# Nanobody mutations at the interface with PuuR

## The target and its site

The target is PuuR, a helix-turn-helix transcriptional regulator from Bacillota, and the sequence used may be just one domain of it. The site brings together the N-terminal segment, a central loop with its flanking helices, and a phenylalanine near the C-terminus.

Target sequence: MVRFMRNEKLYQLRRERGLSQVKVASAVGITQSAYAMIERGQRYPRKETMKKLADYFGLTVDELFFK

Starting nanobody, 126 residues: EVQLQASGGGLVQAGGSLRLSCAASGRTSDIIFMAWFRQAPGKEREFVTAINMIGGRTSYTDSVKGRFTISRDNAKNTVYLEMNSLKPEDTAVYYCATLSLGGDYLIDSAKGYSYWGQGTQVTVSS

The predicted pose of the binder on its target:
Amino acid sequence: MVRFMRNEKLYQLRRERGLSQVKVASAVGITQSAYAMIERGQRYPRKETMKKLADYFGLTVDELFFK
Amino acid sequence: EVQLQASGGGLVQAGGSLRLSCAASGRTSDIIFMAWFRQAPGKEREFVTAINMIGGRTSYTDSVKGRFTISRDNAKNTVYLEMNSLKPEDTAVYYCATLSLGGDYLIDSAKGYSYWGQGTQVTVSS
Repeated sequence: MVRFMRNEKLYQLRRERGLSQVKVASAVGITQSAYAMIERGQRYPRKETMKKLADYFGLTVDELFFK
Repeated sequence: EVQLQASGGGLVQAGGSLRLSCAASGRTSDIIFMAWFRQAPGKEREFVTAINMIGGRTSYTDSVKGRFTISRDNAKNTVYLEMNSLKPEDTAVYYCATLSLGGDYLIDSAKGYSYWGQGTQVTVSS
């Protein structure tokens, strides 16, 4: 088993807006499973998907995934 | 083209400590993750730990929890693995690897890592 650091920014933004993981995943065109891996820090998606998530939450890719 | 140089391995008694280094050179601007994998005799290469070179977030396999620490020095494009409370089960060749921009990556899967060091042997005697 591997321990990942959760993407806290992504997690808090989703929670603050009352969104399910399914809702966010659907909005950016990925599966809920893929979104869950991204949120828990296991998966870094392609730049295109990073951009869609960043745009969805009103942030830059750097703010959401790299800072 | 990225080159990775791993060093710092050796023979140590159980309970001892070692510090591994992995220096990256070449086209390092696209590196987002550096990781350590290990391969024991007769076993598949397995994930040990990784660090995000930009934000510093880390991941560890459970078997090294609390004993190993990954850290980075971005000025030198180098990562370190501090290995404490070493056990005979930690005996392996330790490989460093790097993950670059452009793909879809699972941090703990060797398949996604583009460049690999030659490895450094760690042997822990009982």

Numbering runs sequentially along each chain and follows no antibody scheme. On the target, the site comprises M1 to N7, including a short strand from V2 to F4, the loop from G41 to R46, and the helical residues M37, K47 and F66.

All structures and outcomes here are a model's predictions, and none is a laboratory measurement. Each trial mutates the nanobody and is compared with the parent sequence, the best design up to that point. The starting design has no reliably predicted binding mode.

## Positions across the three CDRs

Trial 1 introduces F33Y in CDR1, and the variant ranks lower than the parent sequence. The mutation adds a hydroxyl to the aromatic ring, making it more polar. Neither design docks in a dependable way, so contacts cannot explain the difference, and F33 stays.

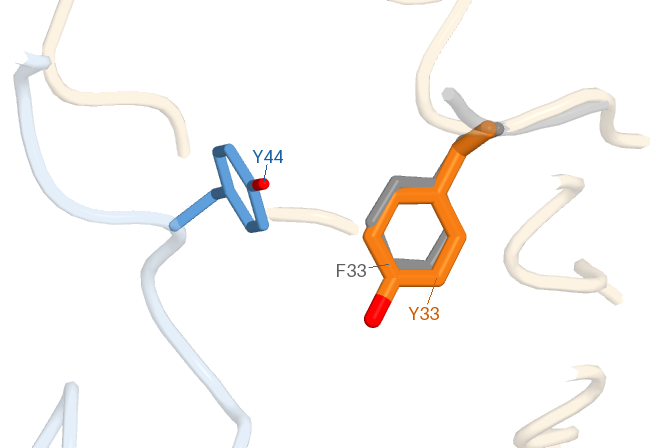
Close-up of F33Y with target Y44, showing the old side chain in gray, the new one in orange and target residues in blue. Here and below, any dashes link polar atoms that lie close in one sampled model; a bond that most other predictions lack is treated as absent in the text.

Trial 2 combines F33Y with L101Y in CDR3 and underperforms in silico. A second tyrosine, this one replacing an aliphatic side chain, leaves the placement on the target uncertain. Because F33Y already ranks lower alone, the effect of L101Y is unclear.

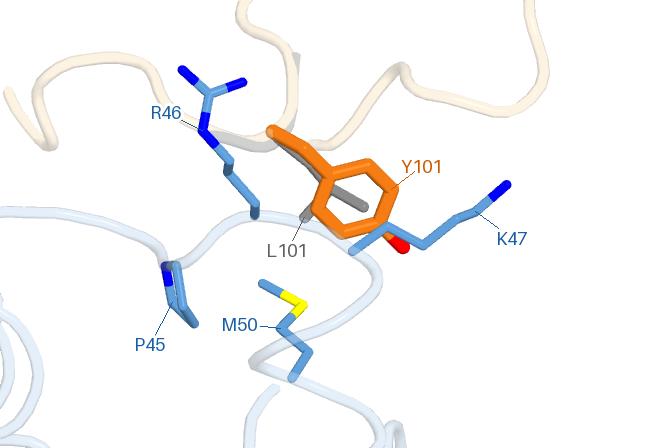
Close-up of L101Y with target P45, R46, K47 and M50, the old binder superimposed on the new pose.

In trial 3, R57Y in CDR2 and G103W in CDR3 together give weaker predicted binding. The first removes a positive charge, and the second puts a bulky ring on a flexible backbone position. With no trustworthy complex to inspect, the loss cannot be assigned to either.

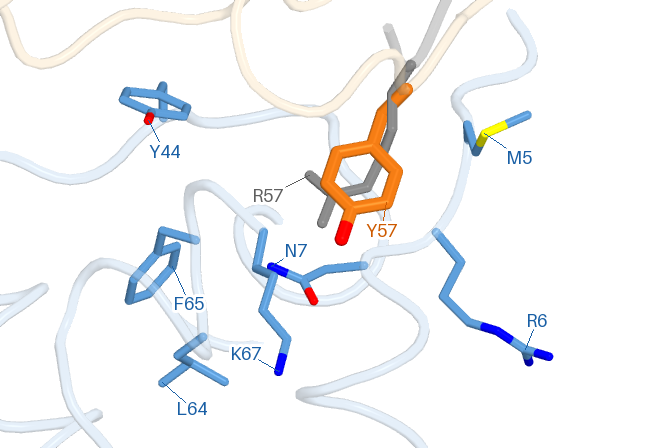
Close-up of R57Y with target M5, R6, N7, Y44, L64, F65 and K67.

Trial 4 tests I107F in CDR3, which is predicted to bind more weakly. A rigid ring replaces a compact, branched side chain and may be harder to accommodate, although the docking is too uncertain to show this.

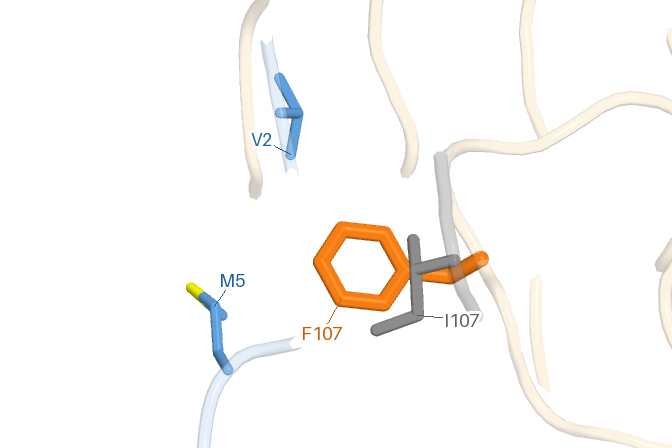
Close-up of I107F with target V2 and M5, the old binder superimposed on the new pose.

Trial 5 makes R57Y alone, and it ranks lower. Tyrosine lacks the charge, reach and multiple hydrogen-bond donors of arginine, but again no defined interface reveals which matters. The starting design remains the parent sequence.

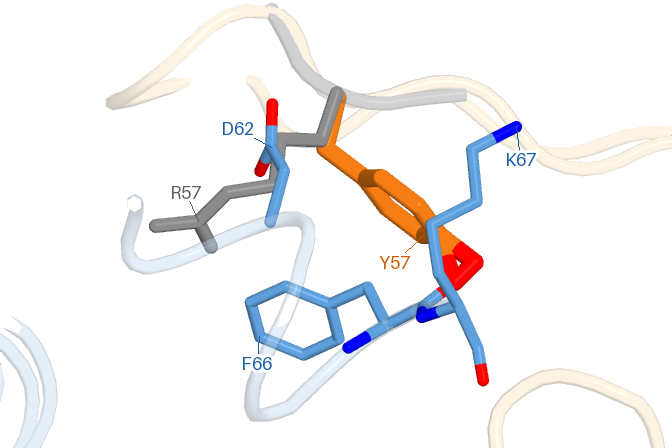
Close-up of R57Y with target D62, F66 and K67, the old binder superimposed on the new pose.

## CDR3 and the target's central loop

Trial 6 introduces Y105V in CDR3 and is predicted to stabilize the complex. Where the tyrosine design has no settled placement, this one docks with confidence, and the backbone of V105 hydrogen-bonds to the backbone of target Y44. Valine is small and β-branched, and it favors an extended main chain, which plausibly helps CDR3 line up with the target loop. Y105V is carried forward.

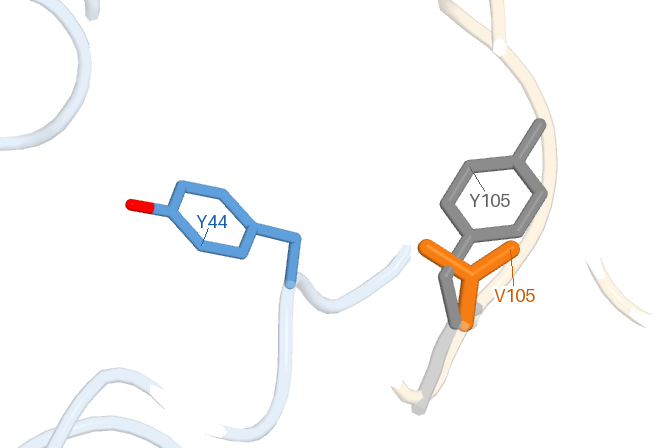
Close-up of Y105V with target Y44.

With V105L, in trial 7, predicted binding is weaker. The defined binding mode disappears, and the backbone bond to target Y44 can no longer be assigned. Leucine is also hydrophobic but is longer and branches farther from the main chain. Since valine outranks both leucine and tyrosine, shape or backbone preference probably matters more here than hydrophobicity.

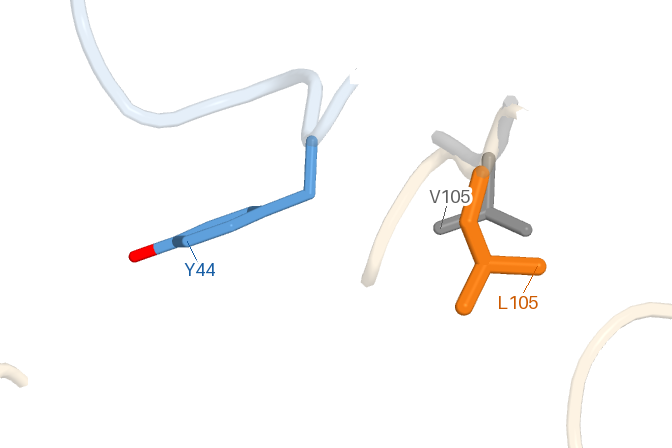
Close-up of V105L with target Y44.

Trial 8 pairs R57Y with D104S in CDR3, and the variant ranks far lower. In the parent sequence, R57 lies against target M5 and hydrogen-bonds to target Y44 and to the backbone of target F65 and K67. Binder D104 forms a salt bridge with target R43 and rests on target P45. The variant gives up both charged side chains and no longer docks reliably. Either could account for the drop, and this trial does not separate them.

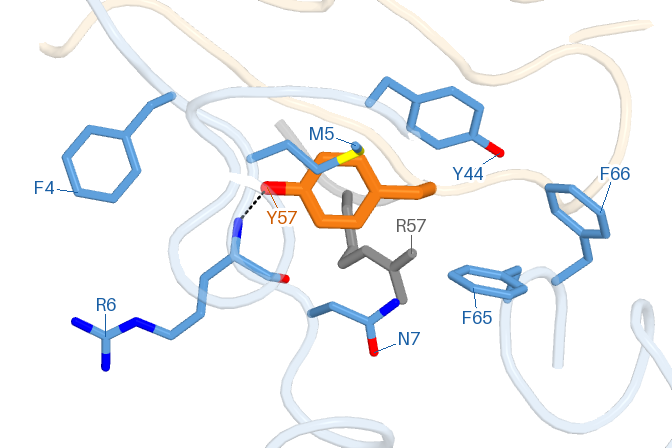
Close-up of R57Y with target F4, M5, R6, N7, Y44, F65 and F66.

Trial 9 combines G103S and D104N, which are predicted to destabilize the complex severely. Binder G103 only grazes target Y44, P45 and R46, whereas D104 supplies the charge that pairs with target R43. Serine restricts the backbone more than glycine does and asparagine is neutral, and with both present the placement becomes uncertain.

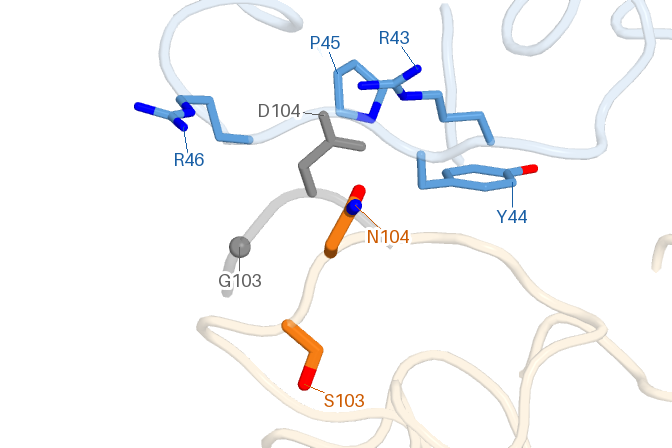
Close-up of D104N and G103S with target R43, Y44, P45 and R46, the variant superimposed on the earlier design's pose.

Trial 10 isolates D104N, which underperforms in silico. Asparagine is about the size of aspartate but cannot form the salt bridge with target R43, and the defined binding mode is lost. This points to the negative charge as the useful feature. The drop is smaller than in trial 9, suggesting that G103S adds a cost there. The parent sequence still carries only Y105V.

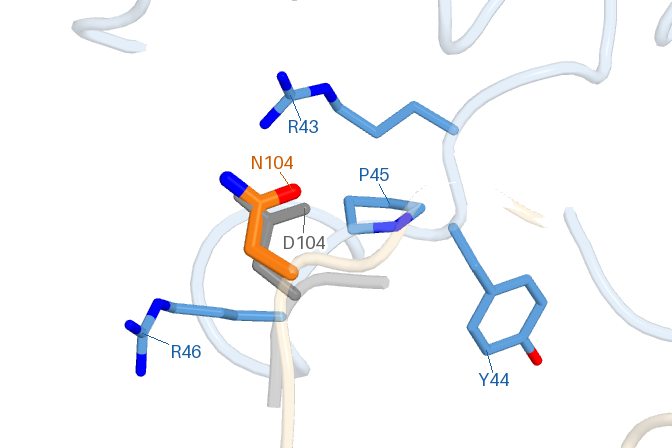
Close-up of D104N with target R43, Y44, P45 and R46.

## CDR2 and CDR3 around the target's strand and C-terminus

Trial 11 makes S59A in CDR2 and G103F in CDR3, and the pair ranks higher. Binder A59 sits against target F4, as the serine does, and a methyl group may suit that ring better than a hydroxyl. Despite its size, F103 only brushes target Y44, P45 and R46, while binder L101 loses contact with target K47. The contacts do not explain the gain or show which mutation supplies it. Both are carried forward.

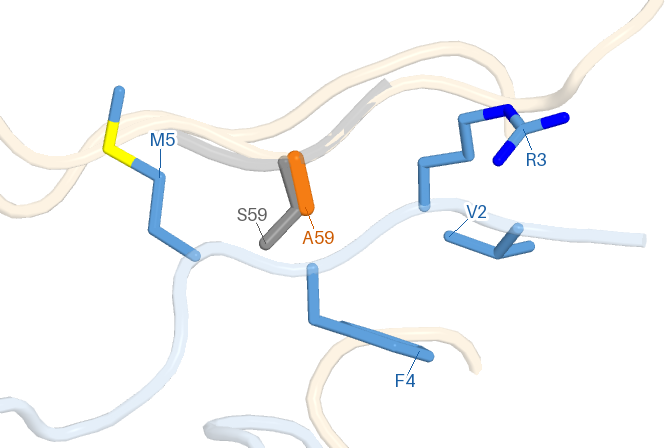
Close-up of S59A with target V2, R3, F4 and M5.

In trial 12, M53R in CDR2 is predicted to bind more tightly. The methionine has no consistent partner on the target, whereas the arginine forms a salt bridge with target D62. Binder I32 also gains packing against target Y44, and binder L101 returns to target K47. The likely benefit is that an idle side chain now reaches a complementary charge. M53R joins the parent sequence.

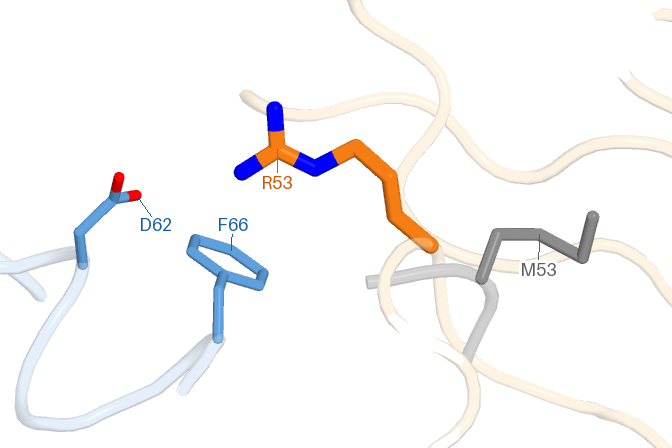
Close-up of M53R with target D62 and F66.

Trial 13 tests I107V in CDR3, and predicted binding is essentially unchanged. Like isoleucine, valine nestles against target F4, Q42 and Y44 and keeps the main-chain hydrogen bond with Q42. Binder T58 gains a backbone bond to target M5, while binder L106 loses its packing against target Q42. Either β-branched residue appears to serve, and the parent sequence retains I107.

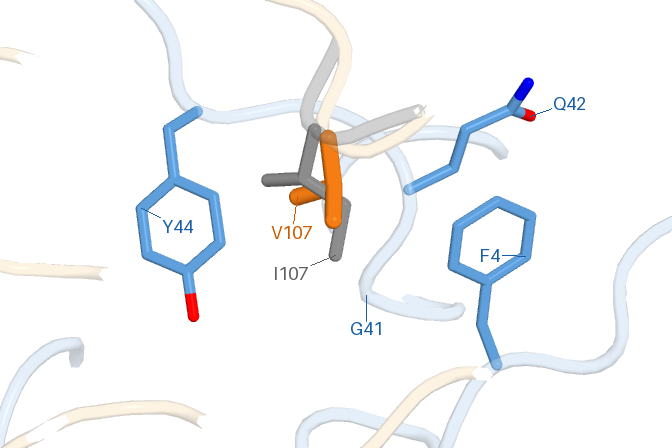
Close-up of I107V with target F4, G41, Q42 and Y44.

Trial 14 introduces A59T in CDR2, and the design ranks far lower. Threonine still touches target F4, but packing is lost between binder I32 and target Y44, binder K65 and target R3, and binder I107 and target Q42. Serine is tolerated here in an earlier parent sequence, so the hydroxyl alone is an unlikely cause. The branched side chain probably crowds a tight spot and shifts the wider interface, and A59 stays.

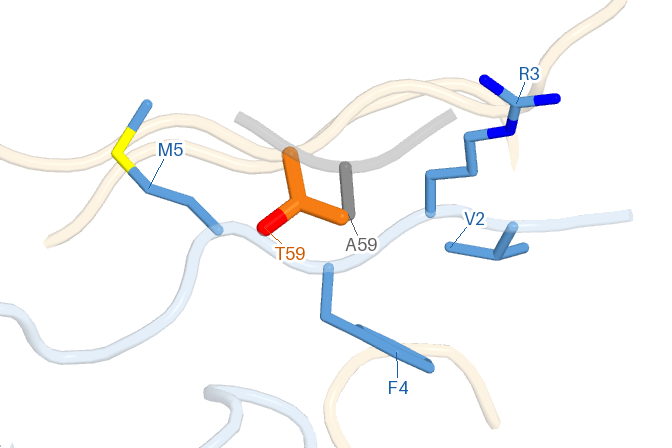
Close-up of A59T with target V2, R3, F4 and M5.

## CDR1 and the flanks of CDR3

Trial 15 makes I32L in CDR1, and predicted binding is stronger. Both isomers lie against target Y44 and F66, while binder I54 loses contact with target F66 and binder L101 with target K47. These changes do not account for the gain, although leucine's shape may fit the two rings better. I32L is carried forward.

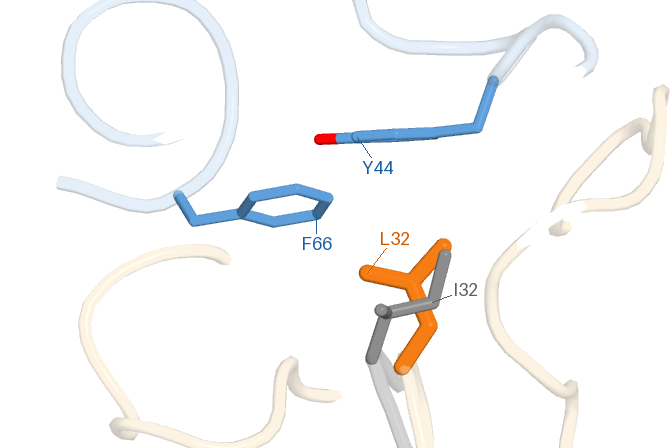
Close-up of I32L with target Y44 and F66.

Trial 16 combines S100P and I107V, both in CDR3, and outperforms the parent sequence in silico. Neither serine nor proline at position 100 contacts the target consistently. V107 preserves the packing against target F4, Q42 and Y44 and the backbone bond to Q42. I107V makes little difference in trial 13, so proline may be helping by stiffening the loop, but S100P is never tested alone. Both mutations are kept.

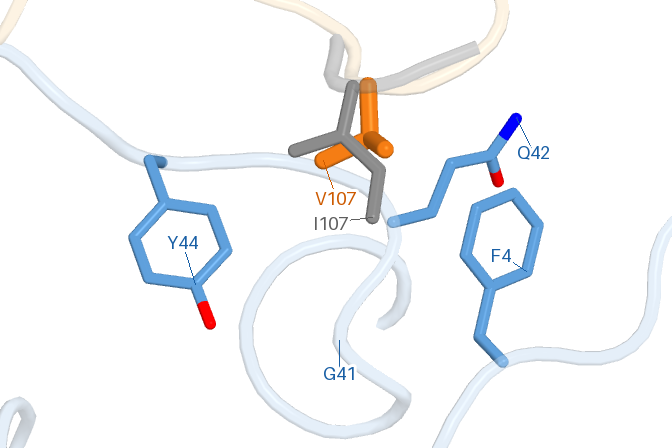
Close-up of I107V with target F4, G41, Q42 and Y44.

## The assembled interface

The best design comes from trial 16 and carries I32L, M53R, S59A, S100P, G103F, Y105V and I107V. It ranks far higher than the starting design, and its interface is predicted with confidence.

Final sequence: EVQLQASGGGLVQAGGSLRLSCAASGRTSDILFMAWFRQAPGKEREFVTAINRIGGRTAYTDSVKGRFTISRDNAKNTVYLEMNSLKPEDTAVYYCATLPLGFDVLVDSAKGYSYWGQGTQVTVSS

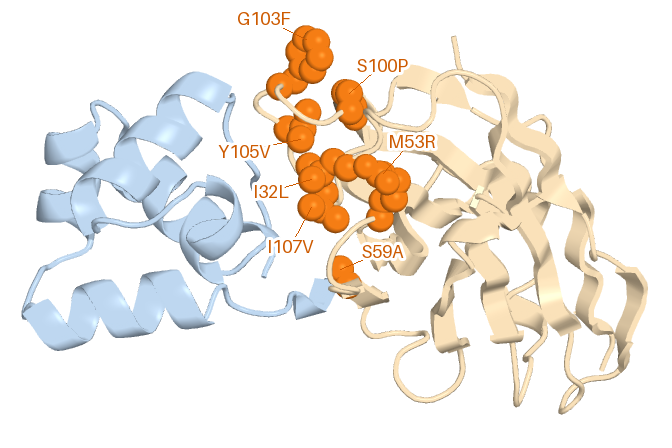
The whole final complex, with the target in pale blue, the binder in pale orange and side chains that differ from the start as orange spheres.

## What PuuR wants from a binder

Along the target's central loop, the predictions favor a CDR3 that pairs backbone to backbone, with binder V105 bonding to target Y44 and binder V107 to target Q42. Valine is preferred at position 105, and valine or isoleucine suits 107. Binder D104 supplies a negative charge for target R43, binder L106 lies against that arginine, and binder D108 hydrogen-bonds to target Q42.

The target's aromatic residues take nonpolar partners. Binder L32 and F33 meet target Y44, binder L32 and L101 meet target F66, and the small binder A59 fits against target F4. The framework also contributes, as binder F47 touches target V2, and binder Y60 and D62 form backbone bonds with target R3 and M1, respectively.

Arginine is favored at binder position 57, where it hydrogen-bonds to target Y44 and the backbone of target M5 and R6. It is also favored at 53, although the salt bridge to target D62 is not among the final design's contacts. Proline at 100 and phenylalanine at 103 are supported only as parts of pairs.

The predictions argue against neutralizing binder D104, placing threonine at 59, or using leucine or tyrosine at 105. Tyrosine at 33 or 57 and phenylalanine at 107 are also disfavored, though that evidence comes mainly from designs whose placement on the target is uncertain.